Student: The target is a bacterial N-acetyltransferase, or possibly one domain of it: MGKIIDNTIARRFEMDLEGQIVFANYRIDQNILFINYVESPPELRGTGAAGKLMEGIMGIAKERSYKVVPICSYAVSWIRRHEEYQSLLV

The starting design is an 88-residue minibinder: SSPADRWWARVTRELRRLQRGLIREAIRQLREGPPSLRAEYRQELRHAADNLDGNRRLDREAGGISEEEDREARAAVREARRVLREYQ

Here is the predicted structure of the unmutated complex.
């Protein structure tokens, strides 16, 4: 799994997969992680990159004791399919 | 529908409400805010509209949105798109 970088200046989690960046814009308020948008470059479409990023983000939320609000429709759909992470939702 | 489906319908209803609020705020900022931040607020408006449209579609497929709620969401998305064209 690729390394996730927390770009706090741009407020996004980034994952470099073979020179391409998949990322998710976020906001943190009172220990709640809001996942605002998930974006994958065209080169990574169909490769599962956004899913790998989501799994990493949910791991970070667990480590940091965040609850998660999936504002992004992709994040909603992904978490709906991955019941093991649903306990982190507000 | 399953208990899980009802839980998700509630969650996404709250998310749709949040997204409509984000659309309204982004539109206000485009109209009243500094021109130097126009690109940022246009992007936020685009994202909020995309998310609202995506979430309403998910809820239509899962049965978690009424016809009235769907019309309201579609109207908000249409307004966001119109404003995006206005502030190119």
């Amino acid at each position: 799994m690729g390394k996730i970088i927390d770009n706090t200046i741009a407020r996004r989690f980034e994952m470099d997969l073979e020179g391409q960046i998949v990322f998710a814009n976020y906001r943190i308020d009172q220990n709640i992680l809001f996942i605002n948008y998930v974006e994958s470059p065209p080169e990574l479409r169909g490769t599962g990159a956004a899913g790998k990023l989501m799994e990493g983000i949910m791991g970070i939320a667990k480590e940091r004791s965040y609850k998660v609000v999936p504002i992004c429709s992709y994040a909603v759909s992904w978490i709906r399919r991955h019941e093991e992470y649903q306990s982190l939702l507000v | 529908s399953s208990p899980a489906d009802r839980w998700w319908a509630r969650v996404t209803r709250e998310l749709r409400r949040l997204q409509r609020g984000l659309i309204r705020e982004a539109i206000r900022q485009l109209r009243e805010g500094p021109p130097s931040l126009r690109a940022e607020y246009r992007q936020e408006l685009r994202h909020a509209a995309d998310n609202l449209d995506g979430n309403r579609r998910l809820d239509r497929e899962a049965g978690g949105i009424s016809e009235e709620e769907d019309r309201e969401a579609r109207a908000a998305v249409r307004e966001a798109r119109r404003v995006l064209r206005e502030y190119q």

Where do they meet?

Tutor: On the binder's first helix, W7, W8 and L15 cover a largely hydrophobic target patch that includes I71, V76, I79 and L89. On its second helix, H47 meets target Y37, while N51, N55 and L58 lie along target C72 to S77. Binder D59 forms a salt bridge with target R80. Every structure and binding effect here is computed by a model, not measured in a laboratory.

Student: Is N55H a mutation I'd regret ordering?

Tutor: No, predicted binding improves greatly, making this design the current lead. Binder N55 rests against target S73. Histidine keeps that contact, reaches target V76 and hydrogen-bonds to the I71 backbone. Its ring probably suits a spot where polar backbone adjoins hydrophobic surface.

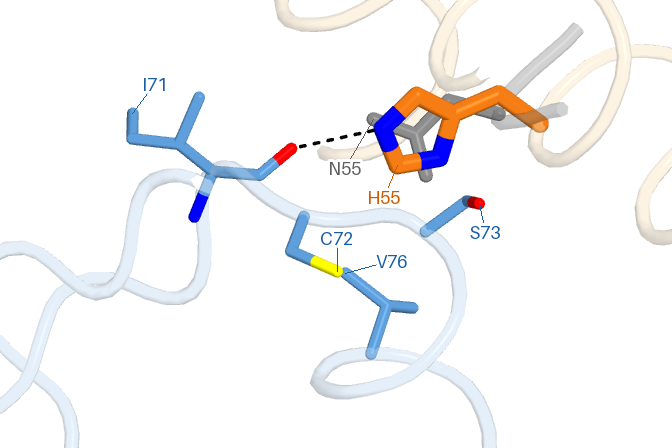
Binder N55H, with the old side chain gray, the new one orange, and target I71, C72, S73 and V76 blue. These views use one predicted model apiece and draw its polar contacts as dashes; only those that persist from model to model count as bonds in the text.

Student: How would N51V change engagement with the target?

Tutor: It sharply weakens predicted engagement, so N51 stays. Asparagine hydrogen-bonds to the target backbone at N36 and S73. Valine still touches target C72, but its side chain cannot make those bonds, which likely explains the loss.

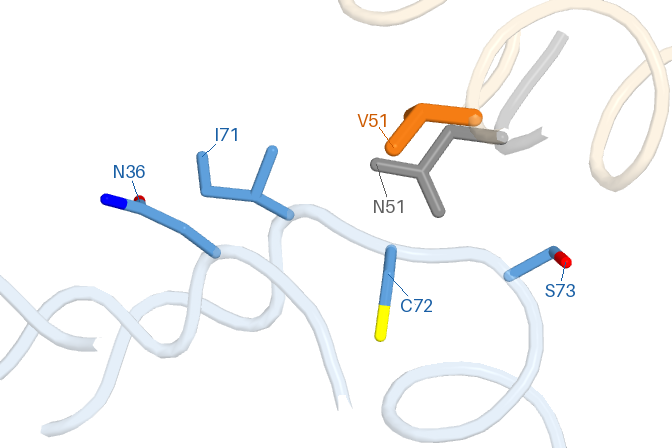
Binder N51V beside target N36, I71, C72 and S73.

Student: Is H47R predicted to improve on the current lead?

Tutor: Yes, and it is carried forward. Like histidine, arginine lies against target Y37, but it adds a hydrogen bond there and a salt bridge to target E39. A long, positive side chain seems well matched to this acidic edge.

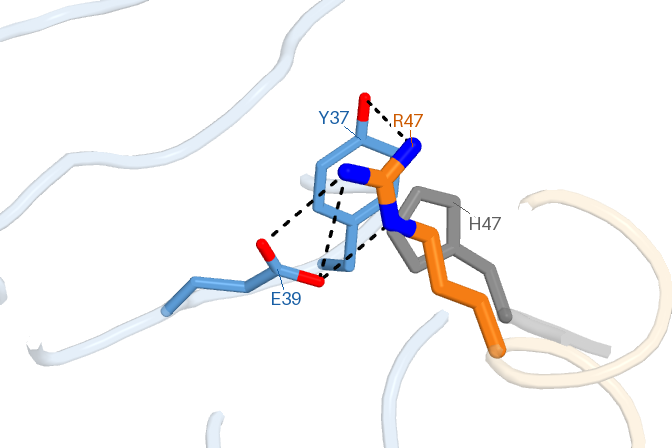
Binder H47R beside target Y37 and E39.

Student: Does L58V impair binding?

Tutor: Yes, modelled binding is impaired, and leucine stays. Binder L58 sits against target S73 and S77, whereas valine only grazes S77 and R80. It may be too short, and it is also less favorable in a helix.

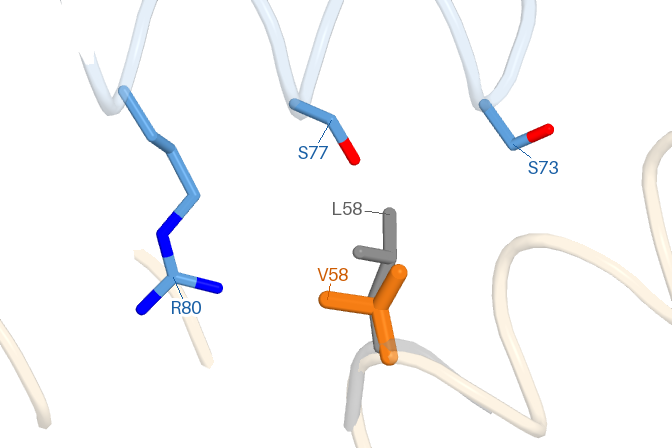
Binder L58V near target S73, S77 and R80.

Student: Tell me whether T12Q binds better or worse than the current lead.

Tutor: Worse, by prediction, so it is dropped. Both threonine and glutamine merely brush target V76, and the contacts don't explain the difference.

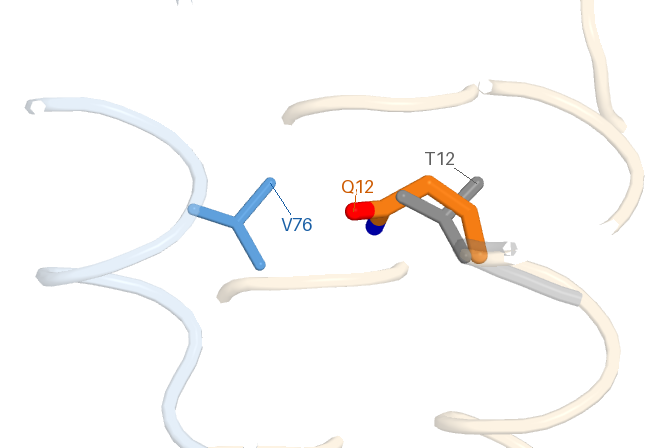
Binder T12Q near target V76.

Student: Would I regret ordering L15F?

Tutor: Probably; predicted binding gets much worse, and L15 remains. Leucine contacts target I71, while phenylalanine spreads across V69, P70, I71 and V76. However, binder H55 loses a hydrogen bond to the target S73 backbone. The bulkier ring may disturb the neighboring fit despite touching more surface.

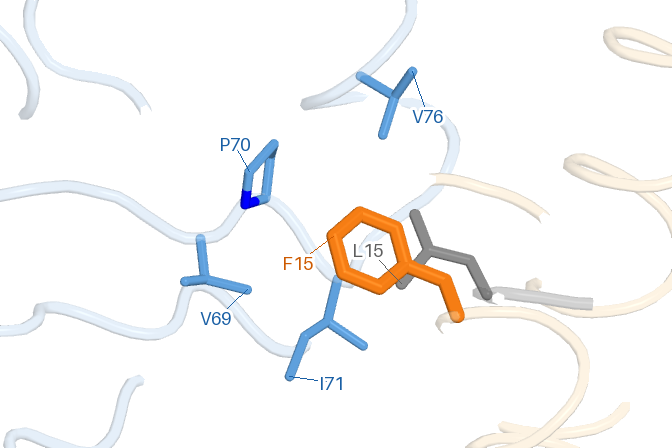
Binder L15F with target V69, P70, I71 and V76.

Student: How would V11Y, G64M and A76L together change engagement?

Tutor: They strengthen it in the model, and all three join the current lead. None of the original residues has a lasting target contact. Now binder Y11 nestles against target P70, L89 and V90 and hydrogen-bonds to the V90 backbone. M64, in a binder loop, meets target R80, while L76, on the binder's third helix, stays out of contact. This design alone cannot apportion the credit.

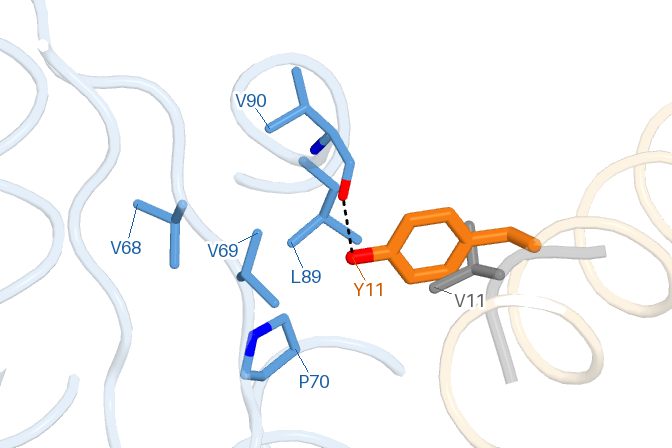
Binder V11Y near target P70, L89 and V90, with the old binder overlaid on the new pose.

Student: Is N51Y expected to be an improvement?

Tutor: No, a large step backward, and it is discarded. Binder N51 hydrogen-bonds to the target N36 backbone, but with tyrosine the model cannot place the binder reliably. The ring is plausibly too large for this spot.

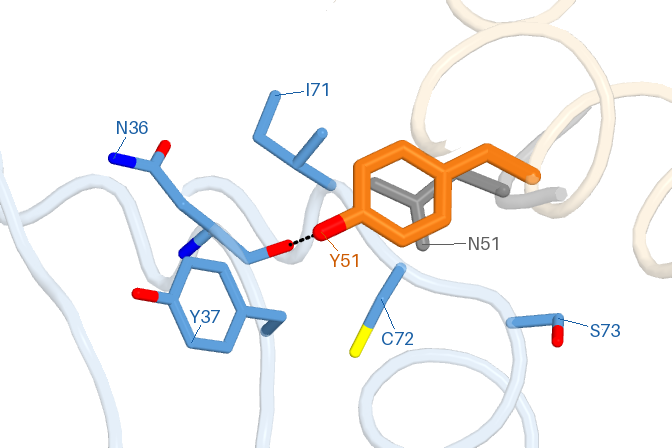
Binder N51Y with target N36, Y37, I71, C72 and S73.

Student: Does A48L impair binding?

Tutor: No, it improves predicted binding and is kept. Neither residue touches the target consistently, but nearby binder N51 trades its backbone bond at target N36 for bonds at I71 and S73, and gains contact with C72. Leucine may act indirectly, by adjusting how the second helix sits.

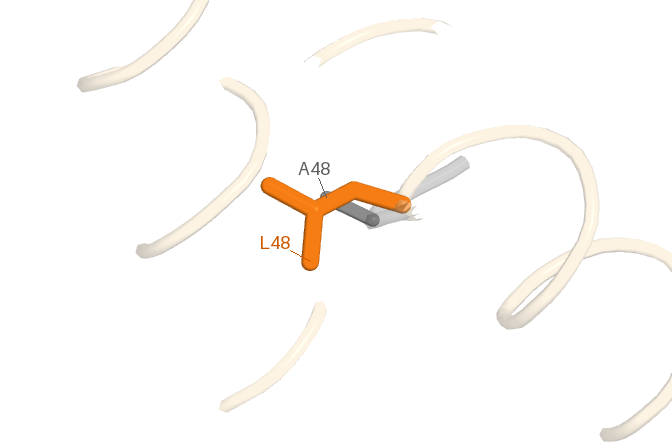
Binder A48L, with no target residue close enough to draw.

Student: Does N51R leave binding better or worse?

Tutor: Far worse in the prediction, so the current lead stands. Binder N51 now bonds to target S73 itself as well as the I71 and S73 backbone. Arginine yields no trustworthy arrangement of the complex, perhaps because it is too long for that close network.

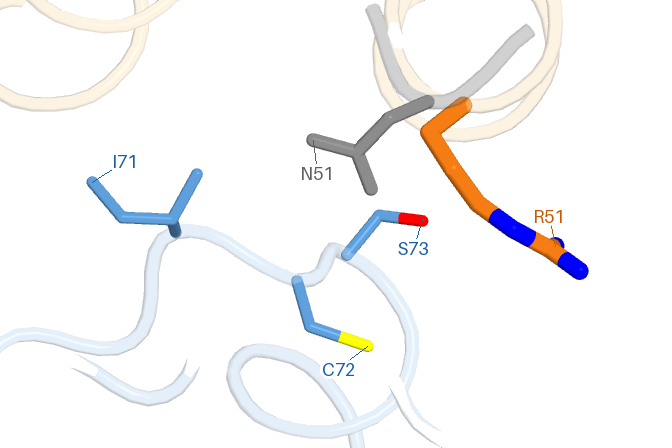
Binder N51R overlaid on the earlier design's pose, with target I71, C72 and S73.

Student: Would I regret combining W8V, Y11I and R47N?

Tutor: Probably; computed binding falls steeply, and none is kept. In the current lead, binder W8 covers target I79, R80, Q86 and L89, binder Y11 covers P70, L89 and V90, and binder R47 pairs with E39. The variant has no dependable placement. Losing aromatic surface and charge could explain that, but no single mutation can be blamed.

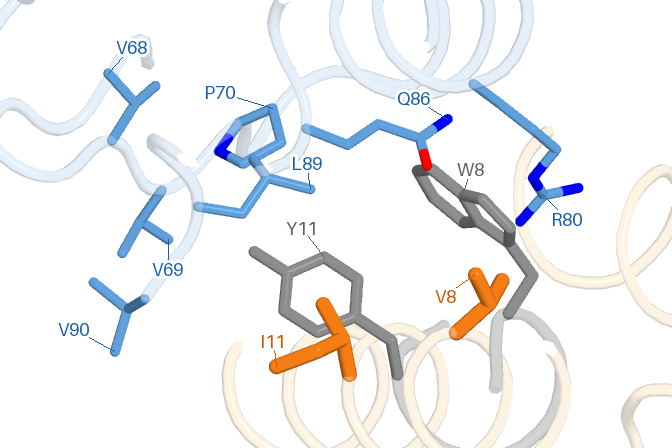
Binder Y11I and W8V with target P70, R80, Q86, L89 and V90.

Student: What does N51H do to engagement?

Tutor: It greatly weakens modelled engagement, so asparagine stays. Histidine leans on target Y37 instead of bonding to I71 and S73, and binder Q19 loses its bond to the target I71 backbone. Polarity alone is apparently not enough here.

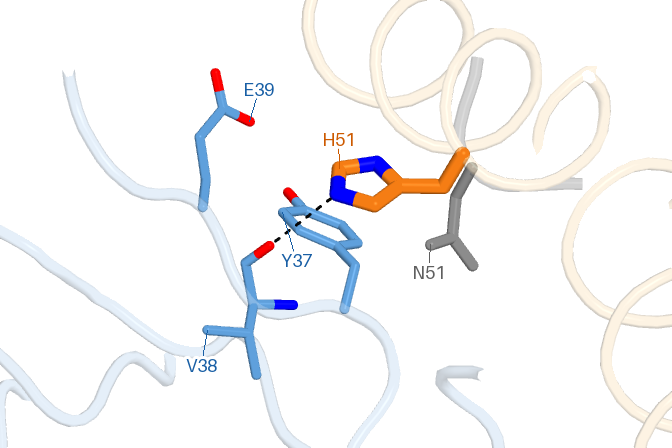
Binder N51H near target Y37, V38 and E39, with the old binder overlaid on the new pose.

Student: Is L58V an improvement when made in the current lead?

Tutor: No, it is a predicted step backward here too, and is left out. Leucine now only skims target S73 and S77, and valine skims just S77. Such faint contacts explain little, so leucine's preference for helices may matter.

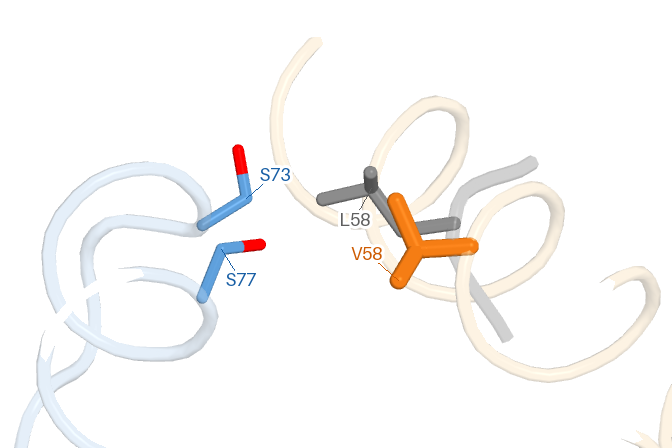
Binder L58V beside target S73 and S77.

Student: Does D5S impair binding?

Tutor: Yes, according to the model, so D5 remains. Aspartate lightly touches target R80, while serine makes no persistent contact. The binder may lose a loose electrostatic attraction, though contacts also change elsewhere, including binder Y11 leaving target P70.

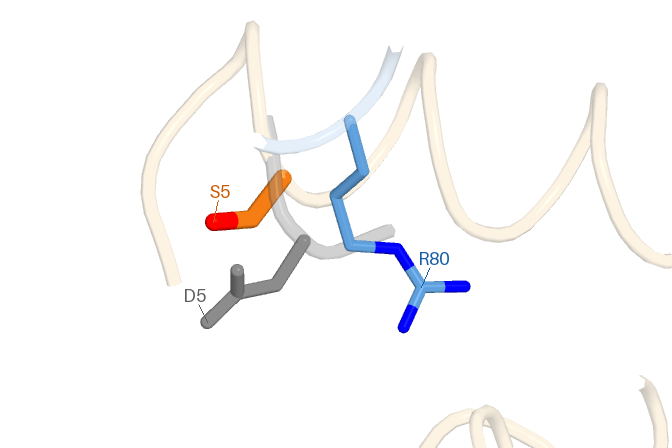
Binder D5S near target R80.

Student: Tell me whether Y11V leaves binding better or worse.

Tutor: Much worse, by prediction, and tyrosine is retained. Valine hardly reaches target L89 and gives up P70, V90 and the backbone hydrogen bond. This reversal isolates one of the three mutations adopted together, supporting a role for binder Y11 without settling those of M64 or L76.

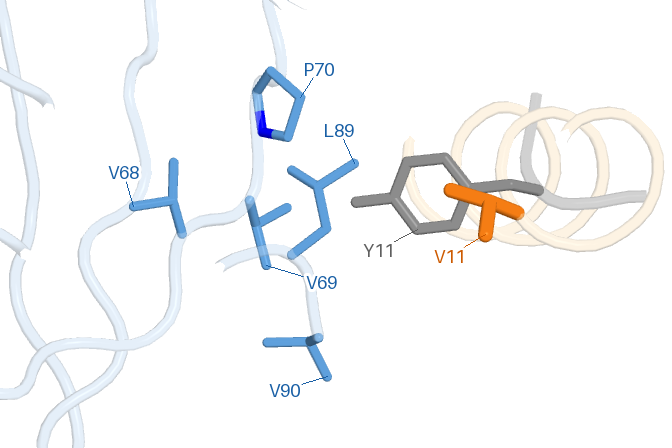
Binder Y11V with target P70, L89 and V90.

Student: Is L58Q something I'd regret ordering?

Tutor: Probably; expected binding is far poorer, so it is set aside. Leucine's light contact with target S73 and S77 gives way to a hydrogen bond to the V38 backbone. The binder shifts, bringing its R47 close to the similarly positive target R11. The new bond seemingly cannot offset the disrupted fit.

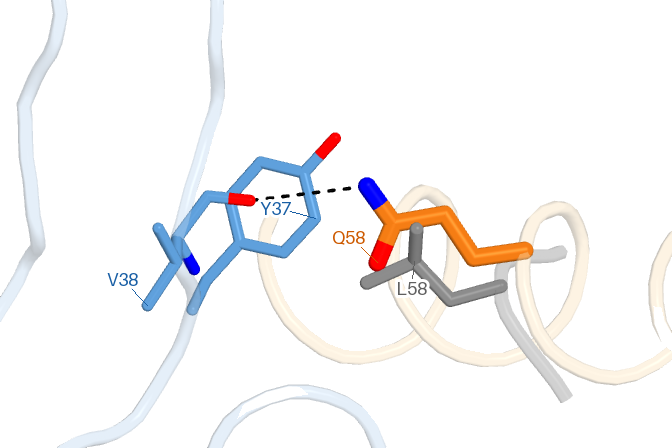
Binder L58Q near target Y37 and V38, with the old binder overlaid on the new pose.

Student: How would R47Y change engagement?

Tutor: It weakens predicted engagement, and arginine stays. Tyrosine preserves contact with target Y37 but loses the salt bridge to E39. Together with the earlier histidine, this suggests that positive charge adds something a ring alone cannot.

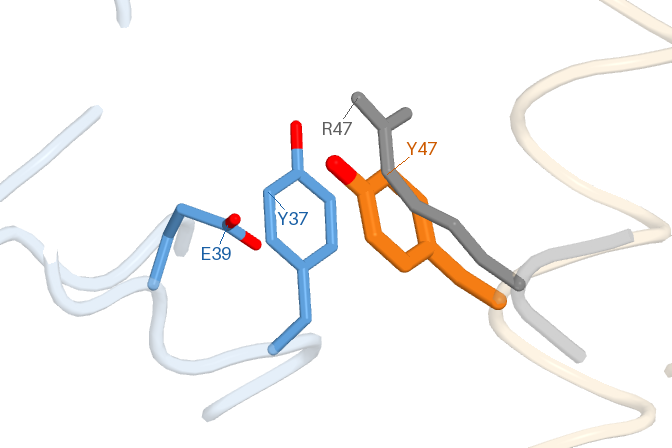
Binder R47Y beside target Y37 and E39.

Student: Which design is best overall?

Tutor: The one carrying V11Y, H47R, A48L, N55H, G64M and A76L. It is predicted to bind far better than the start, with a confidently modelled interface: SSPADRWWARYTRELRRLQRGLIREAIRQLREGPPSLRAEYRQELRRLADNLDGHRRLDREAGMISEEEDREARALVREARRVLREYQ

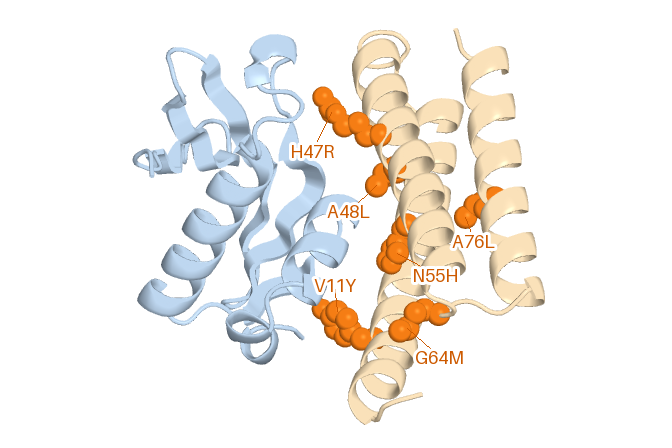
The final complex, with the target pale blue, the binder pale orange and side chains that differ from the start as orange spheres.

Student: What does this target want from a binder?

Tutor: The predictions favor a compact polar center flanked by hydrophobic packing. At that center, binder N51 hydrogen-bonds to target I71 and S73, and binder H55 lays its ring against S73 and V76. To one side, they favor a long, positive residue at binder position 47, reaching target Y37 and E39. To the other, the binder's aromatic W7, W8 and Y11 gather around target L89, with the clearest evidence for Y11. They also favor leucine at binder positions 15, 48 and 58, and aspartate at 5.

In the binder, the predictions argue against replacing N51 with a nonpolar or larger residue, enlarging L15 to phenylalanine, shrinking Y11, or removing the charge at 5 or 47. They also disfavor glutamine at 12 and either valine or glutamine at 58, so even lightly touching positions deserve care.